# Side-chain swaps in an antibody Fv modelled against a DUF1330 protein

An arginine on a loop of the target, a DUF1330 domain-containing protein from Pseudomonadota, was the most distinctive residue of the site, met by both chains of the starting antibody Fv. Beside it lay a strand and a helical stretch bearing a second arginine and a glutamate. All structures and binding effects described here were predicted by computation, and none was measured experimentally.

Target sequence: MAAYFLGEFTVNRPENMGAYRSRVEATISEHEGVFLHRGLGEVEVVEGSIGEHPFKVLLQFPTMEKLRGWYYSGEYQEIIGNRLDNADGNAMFMDGV

Starting Fv: VH: EVQLVESGGGLIQPGGSLRLSCVVSGFTVSNVYMSWIRQAPGKGLEWVSVIEVLGNTYYADSVKGRFTISRDSSQNTLYLQMNSLRAEDTAVYYCARDQLFISAWGQGTLVTVSS VL: DIQMTQSPSPLSASVGDRVTITCQASQDIDILLNWYQQKPGKAPKLLIHDASYLQAGVPSRFSGSGSGTDFTFTISSLQPEDIATYYCQQDYDNYLTFGGGTKVEIK

The two are predicted to dock like this:
């Protein structure tokens, strides 16, 4: 069963996000994750308002175990502070089919 | 080690067709965004096409309807099918790996469209 | 389409000069702008991603700044090996538009 990370962010200190973005891809791919949607472009709101944060990220992992393995991994936790300190937002895990 | 190797370029008459290939290694072609970018002799870089992880494709207006990007995960290869070629399609064609930014380029393959 | 306007083009400077190249986007692209170096006969090489972040192995004389619509690329002290064409490129949407390029020559 695929599993999904959905995040939405407002980047407050963009000059500090490059370090996170430089490393984050490797942490995701080490747990067999892939980016399905990676940023601001390509989001069209067709009804209502969708979240407060413009920067939308969608990741897919083969299983929830892989998704949790990535998120709580040592290598991702080493860099998560660079995002948490420089962007506001929300994130969730979703089961898929 | 990430590698991208383009092939399939050559000399072709206007109206002809070519298929470019880009064999990749060090990553799976279908797990990242992949792009074709071209550069006419003495000119700047022009983005041509991209294929997303989910398989959606986008094209520059100058090639839409004539070029088709595709991939084959079993061969770890990206393709560009170029039909109805015109003189202005003469360029070096690069394939590129694009996650959060273009991190790797091939060395390019030359396509010359000349009568 | 997001259009990228790059200036100057071309540019001549002396060894040791400070070189500045600007890039303007037709809309707000946040920090999603990259800078590439291309030497004759070679594939482009990424120097800077996300407006200001240097790729590993890129000399510190290269720098970038900006956000929104206006971006600047700087070589603090031009070296002979910096003869190349430099391109900005937006990474905001899937259309990956490049600037027209700035050929830097040493006079």
């Amino acid at each position: 069963m695929a599993a999904y990370f959905l995040g939405e962010f407002t980047v407050n200190r963009p000059e500090n996000m490059g370090a996170y973005r430089s490393r984050v891809e490797a942490t995701i791919s080490e747990h067999e994750g892939v980016f399905l949607h990676r940023g601001l472009g390509e989001v069209e709101v067709v009804e209502g308002s969708i979240g407060e944060h413009p920067f939308k990220v969608l990741l897919q992992f083969p299983t929830m175990e892989k998704l949790r393995g990535w998120y709580y991994s040592g290598e991702y936790q080493e860099i998560i502070g660079n995002r948490l300190d420089n962007a506001d937002g929300n994130a969730m895990f979703m089961d898929g089919v | 080690e990430v590698q991208l190797v383009e092939s399939g370029g050559g000399l072709i008459q206007p109206g002809g067709s070519l298929r470019l290939s880009c064999v990749v290694s060090g990553f799976t072609v279908s797990n990242v965004y992949m792009s074709w970018i071209r550069q006419a002799p003495g000119k700047g870089l022009e983005w041509v096409s991209v294929i997303e992880v989910l398989g959606n494709t986008y094209y520059a207006d100058s090639v839409k309807g004539r070029f088709t990007i595709s991939r084959d995960s079993s061969q770890n290869t990206l393709y560009l099918q170029m039909n109805s070629l015109r003189a202005e399609d003469t360029a070096v064609y690069y394939c590129a790996r694009d996650q959060l930014f273009i991190s790797a380029w091939g060395q390019g393959t030359l396509v010359t469209v000349s009568s | 389409d997001i259009q990228m306007t790059q200036s100057p083009s071309p540019l001549s400077a002396s060894v040791g000069d400070r070189v500045t190249i600007t890039c303007q986007a037709s809309q707000d692209i946040d920090i999603l702008l990259n800078w590439y170096q291309q030497k004759p006969g070679k594939a482009p090489k990424l120097l800077i991603h996300d407006a200001s972040y240097l790729q590993a192995g890129v000399p510190s004389r290269f720098s970038g700044s900006g956000s929104g619509t206006d971006f600047t690329f700087t070589i603090s002290s031009l070296q002979p090996e910096d003869i190349a064409t430099y391109y900005c490129q937006q990474d905001y949407d899937n259309y990956l538009t490049f600037g027209g390029g700035t050929k830097v020559e040493i006079k």

Residues are numbered sequentially along each chain. HC and LC mark the binder's heavy and light chains, and residues without a prefix belong to the target.

In the starting model, the loop arginine, Arg38, formed salt bridges with HC Asp98 and LC Asp91 and rested against HC Tyr33. On the helix, Arg21 paired with LC Asp50, and Glu25 with HC Arg97. HC Leu100 lay among Arg21, Phe35 and Arg38, while CDR-H1 and CDR-H2 covered Val34 and Leu36 on the strand. Each variant was made from, and compared with, the parent sequence, meaning the best design up to that point.

## LC Y53R/N94S

LC Y53R/N94S seemed to diminish predicted affinity greatly. In CDR-L2, LC Tyr53 had lain over helical Gly18 and Ala19, whose small size leaves room for a flat ring. In CDR-L3, LC Asn94 had contacted Glu42 and made a backbone hydrogen bond with it. The variant could not be placed reliably, so its contacts were unknown. Arginine may have been a poor substitute for the ring, but either swap could have been responsible.

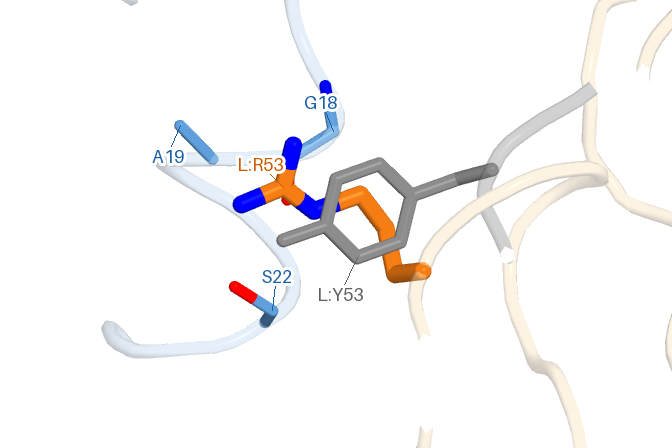
LC Y53R beside Gly18, Ala19 and Ser22, with the old side chain in gray, the new one in orange and target residues in blue. The close-ups each come from a single predicted structure, whose polar contacts are dashed; a bond that most other predictions lack is treated as absent in the text.

## HC R97F/LC Y53P

For modelled binding to the target, HC R97F/LC Y53P was very harmful. No dependable complex emerged. Phenylalanine could not reproduce the salt bridge from HC Arg97, in CDR-H3, to Glu25, and proline offered Gly18 and Ala19 a constrained backbone in place of a broad ring. Both were plausible causes, and the starting sequence was kept.

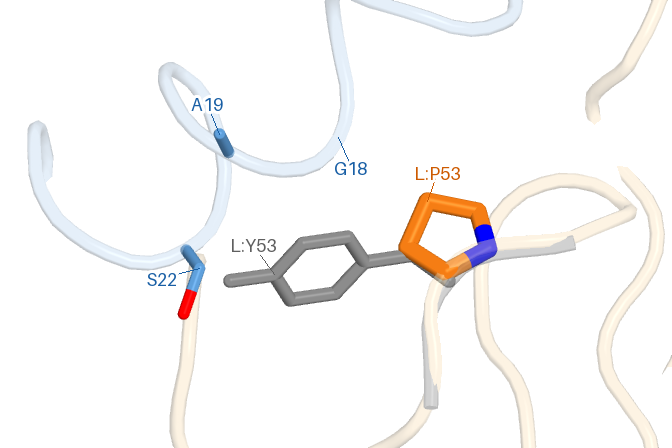
LC Y53P, overlaid on the parent's pose, with Gly18, Ala19 and Ser22.

## LC Y92F

With LC Y92F, computed binding came out about equal to that of the parent sequence. This CDR-L3 residue leaned against Leu40, on the target loop, both before and after the swap. A leucine side chain offers no hydrogen-bonding partner, which probably explains why the hydroxyl was dispensable. The swap was not carried forward.

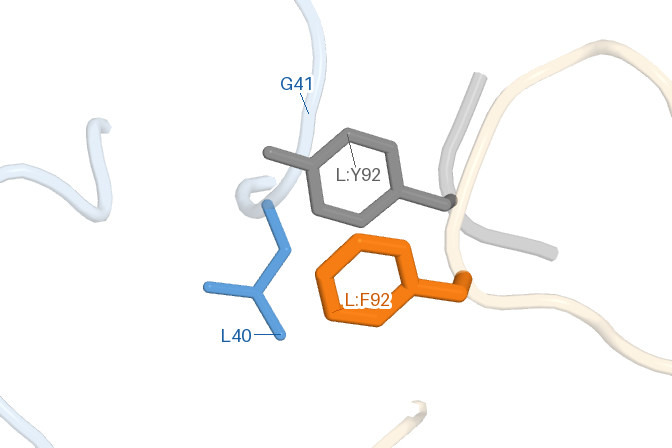
LC Y92F with Leu40 and Gly41.

## HC L100P/LC I31L

Under HC L100P/LC I31L, predicted binding went down. HC Leu100, in CDR-H3, had filled the space among Arg21, Phe35 and Arg38 and made a backbone hydrogen bond to Arg21, while LC Ile31, in CDR-L1, had touched Pro14. Proline is shorter than leucine and lacks a backbone NH, making it the likelier culprit. However, the swaps were not separated, and the variant's position on the target was uncertain.

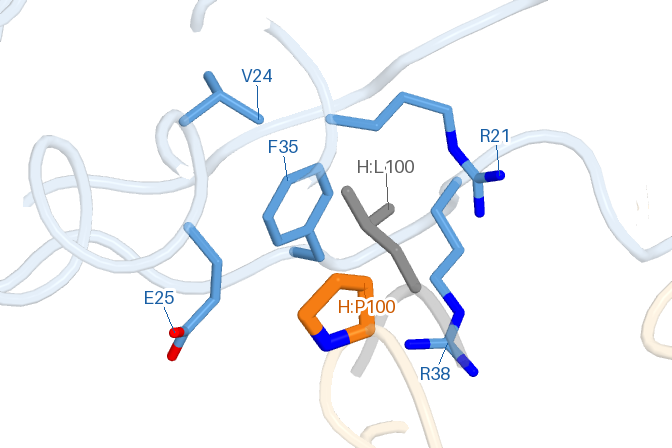
HC L100P among Arg21, Val24, Glu25, Phe35 and Arg38.

## LC Y53K/D91V

LC Y53K/D91V appeared to lower computed affinity. Lysine replaced the ring over Gly18 and Ala19 with a flexible, charged chain, and valine removed the CDR-L3 carboxylate that had paired with Arg38. Both swaps made the binder more positive opposite a site with prominent arginines, which may have been unfavorable. The model gave no trustworthy arrangement in which to check this.

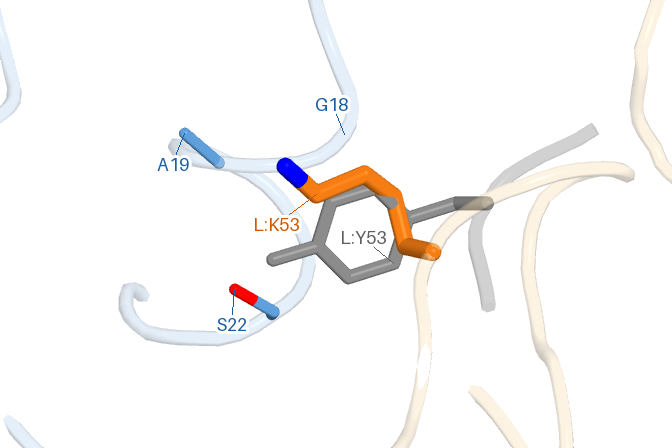
LC Y53K with Gly18, Ala19 and Ser22.

## LC Y53F

For predicted binding, LC Y53F was inconsequential. Phenylalanine covered Gly18 and Ala19 as tyrosine had, and LC Leu32 gained a contact with Leu40. The ring therefore seemed sufficient here without its hydroxyl, in keeping with the poorer showing of the earlier variants that lacked it. The parent sequence retained tyrosine.

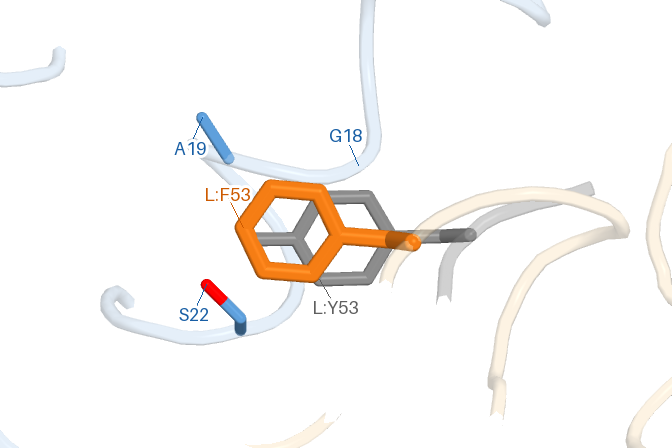
LC Y53F with Gly18, Ala19 and Ser22.

## HC D98N/LC D50N

With HC D98N/LC D50N, modelled binding came out far weaker than for the parent sequence. HC Asp98, in CDR-H3, had formed a salt bridge and a backbone hydrogen bond with Arg38, and LC Asp50, in CDR-L2, had paired with Arg21. Asparagine preserves aspartate's shape but not its charge. The variant found no convincing position on the target, suggesting that at least one of these charges mattered.

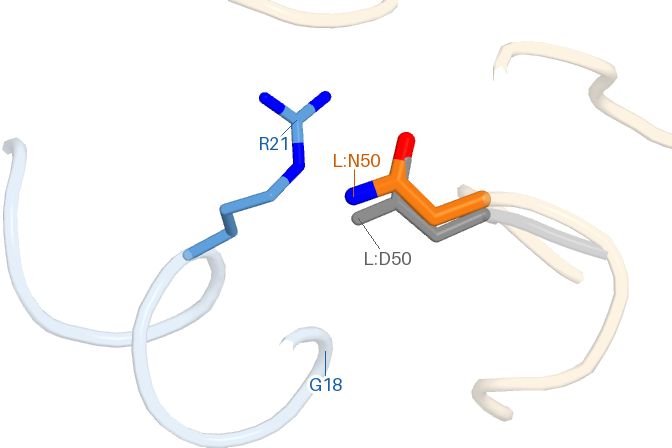
LC D50N, overlaid on the parent's pose, with Gly18 and Arg21.

## LC S52T

After LC S52T, predicted binding stayed put. LC Ser52, in CDR-L2, had made no consistent contact with the target, and threonine, larger by a methyl group, only grazed Glu15. The position appeared too peripheral for so modest a swap to matter, and serine was kept.

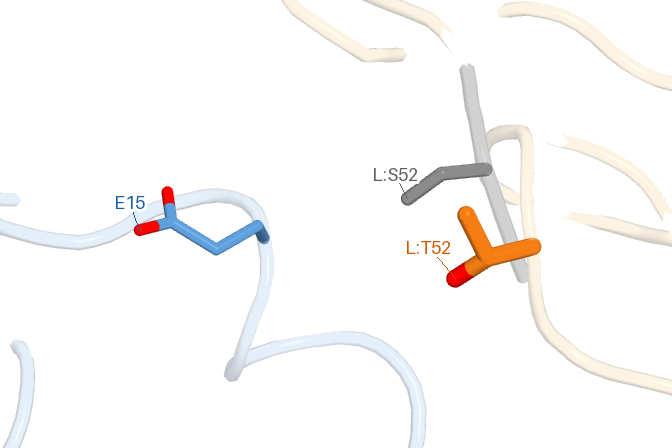
LC S52T near Glu15.

## HC Q99G

HC Q99G seemed to enhance predicted affinity greatly. HC Gln99, in CDR-H3, had rested against Glu25 and hydrogen-bonded to it. Glycine gave up those interactions and kept only the backbone hydrogen bond to Arg38, so the contacts alone did not explain the gain. Removing the side chain may have relieved crowding, or allowed a backbone shape that better seated the neighboring HC Arg97, Asp98 and Leu100. This variant became the parent sequence.

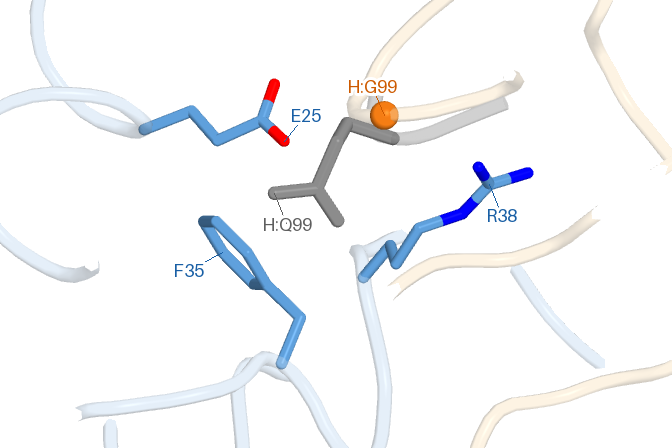
HC Q99G with Glu25, Phe35 and Arg38.

## HC F101M/LC Y53K

For computed binding to the target, HC F101M/LC Y53K was severely detrimental. HC Phe101, in CDR-H3, had only brushed Arg21 and Ser22, although its ring may have supported the loop. Lysine again displaced the ring over Gly18 and Ala19. No reliable complex was obtained, and the loss could not be divided between the swaps.

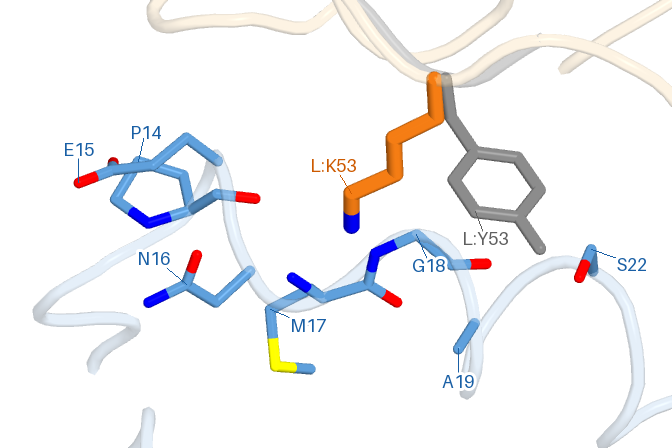
LC Y53K, overlaid on the parent's pose, with Pro14, Glu15, Asn16, Met17, Gly18, Ala19 and Ser22.

## LC D30I/I31V

With LC D30I/I31V, predicted binding came out stronger than for the parent sequence. In CDR-L1, LC Asp30 had scarcely reached Pro14, whereas isoleucine settled against it. The smaller LC Val31 kept the Pro14 contact and added one with Glu15, although LC Tyr92 loosened from Leu40. Proline's nonpolar ring plausibly suited a hydrocarbon neighbor better than a carboxylate, but the credit belonged to the pair. Both swaps joined HC Q99G in the parent sequence.

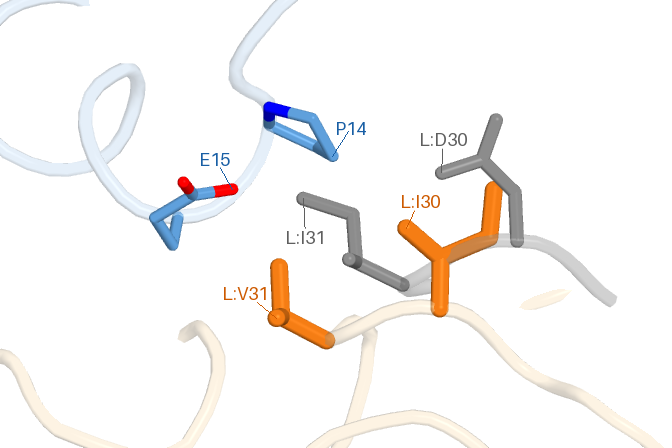
LC D30I/I31V with Pro14 and Glu15.

## HC G99M/LC D50N

On introducing HC G99M/LC D50N, modelled binding fell. HC Gly99 lay only lightly against Glu25, Phe35 and Arg38 in the current parent; methionine pressed against them and made a backbone hydrogen bond to Arg38. LC Asn50 exchanged the Arg21 salt bridge for a hydrogen bond, touched Gly18 and bonded to the backbone of Pro14.

Elsewhere, HC Leu100 and LC His49 gained interactions with Arg21, and LC Asn94 with Arg38. However, HC Leu100 left Phe35, HC Asp98 lost its backbone bond to Arg38, and LC Tyr53 lost a bond it had acquired to the backbone of Glu15. The new contacts apparently did not compensate for the missing charge, the disturbed CDR-H3, or both.

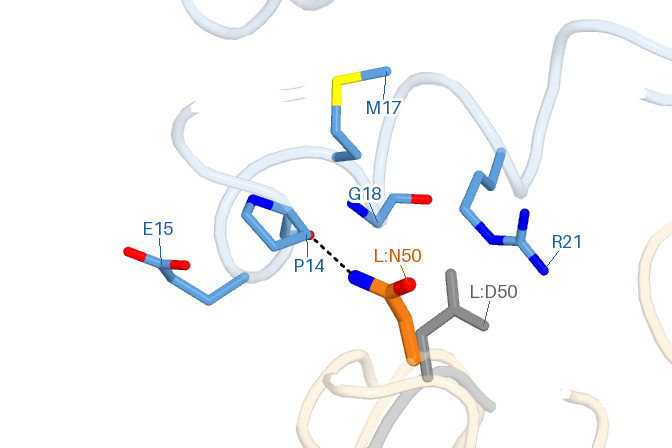
LC D50N with Pro14, Glu15, Met17, Gly18 and Arg21.

## HC G99E/LC D50A

HC G99E/LC D50A appeared to reduce computed affinity sharply. Glutamate brought bulk and negative charge to a position near Glu25, while alanine left Arg21 without its acidic partner. Repulsion and the lost salt bridge were both reasonable explanations, but the modelled complex was too uncertain to show either.

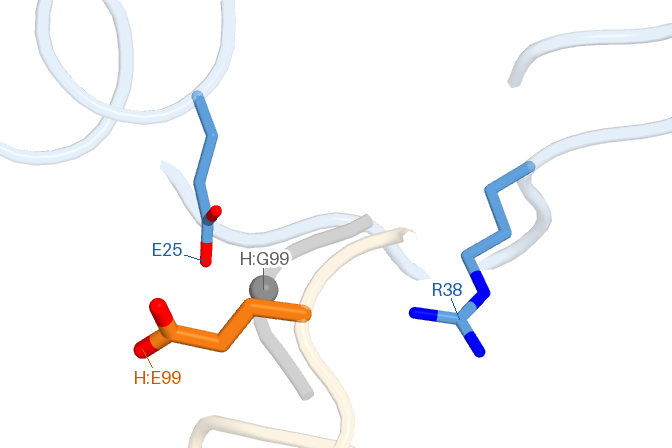
HC G99E with Glu25 and Arg38.

## HC G99R

For predicted binding, HC G99R was harmful. Where glycine had made only light contact, arginine lay along Glu25 and hydrogen-bonded to Ser29, but the salt bridge between HC Arg97 and Glu25 disappeared. A positive charge might have seemed well suited to this spot, yet the long side chain apparently displaced an existing partner. As with glutamine, added contacts at HC position 99 did not make up for whatever the side chain cost.

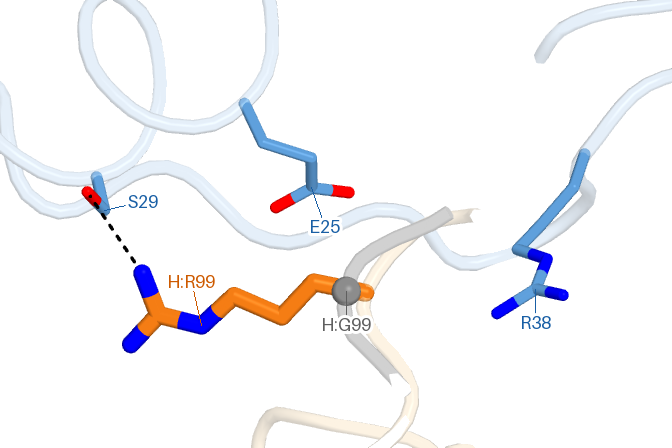
HC G99R with Glu25, Ser29 and Arg38.

## LC D50Y/Y92F

With LC D50Y/Y92F, computed binding came out much weaker than for the parent sequence. LC Tyr50 spread over Met17, Gly18 and Arg21 but could form no salt bridge, and LC His49 lost contact with Gly18. LC Phe92 only skimmed Leu40, as tyrosine had. Since LC Y92F alone had been neutral in an earlier parent, LC D50Y was the probable cause, implying that broader contact could not replace the charge.

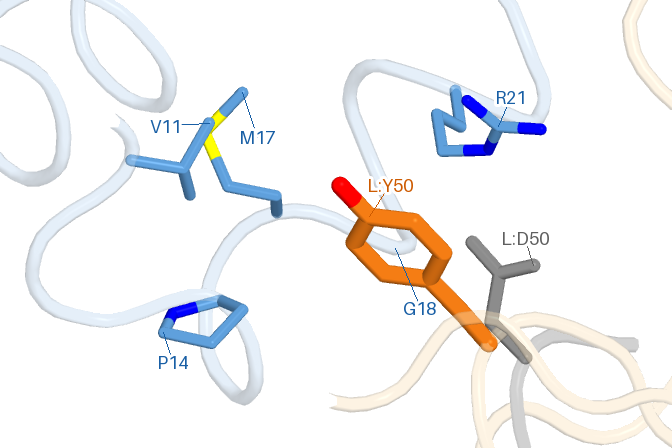
LC D50Y with Val11, Pro14, Met17, Gly18 and Arg21.

## HC L100W/LC D50Y

Under HC L100W/LC D50Y, predicted binding dropped steeply, and the variant could not be positioned with any certainty. Tryptophan may have been too large for the space leucine occupied among Arg21, Phe35 and Arg38. However, LC D50Y again removed the salt bridge to Arg21 and might have accounted for the loss by itself.

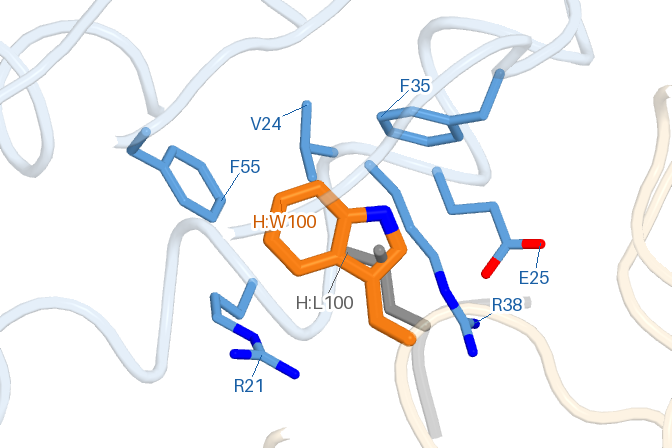
HC L100W among Arg21, Val24, Glu25, Phe35, Arg38 and Phe55.

## The final design and the preferences of the site

The best design combined HC Q99G with LC D30I/I31V. Its interface was modelled with confidence, and it was predicted to bind far better than the starting Fv.

Final Fv: VH: EVQLVESGGGLIQPGGSLRLSCVVSGFTVSNVYMSWIRQAPGKGLEWVSVIEVLGNTYYADSVKGRFTISRDSSQNTLYLQMNSLRAEDTAVYYCARDGLFISAWGQGTLVTVSS VL: DIQMTQSPSPLSASVGDRVTITCQASQDIIVLLNWYQQKPGKAPKLLIHDASYLQAGVPSRFSGSGSGTDFTFTISSLQPEDIATYYCQQDYDNYLTFGGGTKVEIK

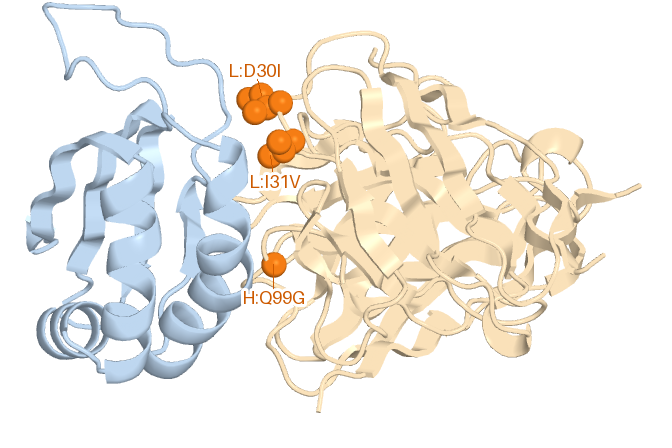
The whole final complex, with the target in pale blue, the binder in pale orange and side chains that differ from the start as orange spheres.

The predictions favored opposite charges for the site's charged residues: LC Asp50 for Arg21, HC Asp98 for Arg38 and HC Arg97 for Glu25. The evidence was fullest for LC Asp50, since every variant lacking it fared worse, although each also carried a second swap. Within CDR-H3, the models favored glycine at HC position 99 and retained leucine at position 100, against Arg21, Phe35 and Arg38.

Along the helix, they favored an aromatic ring at LC position 53 over Gly18 and Ala19, and branched nonpolar side chains at LC positions 30 and 31 against Pro14. HC Asn31 on Val34, HC Tyr33 on Arg38, HC Leu54 on Leu36, LC Leu32 on Leu40 and LC His49 on Gly18 and Ser22 completed the interface but were never varied. Conservative swaps at LC positions 52 and 92 made little difference.

On these predictions, a binder should avoid neutralizing the salt-bridge partners, placing a long side chain at HC position 99 or trading additional contacts for an established charge pair. Proline or tryptophan at HC position 100, and a basic residue or proline at LC position 53, were also disfavored, though tested only alongside other swaps.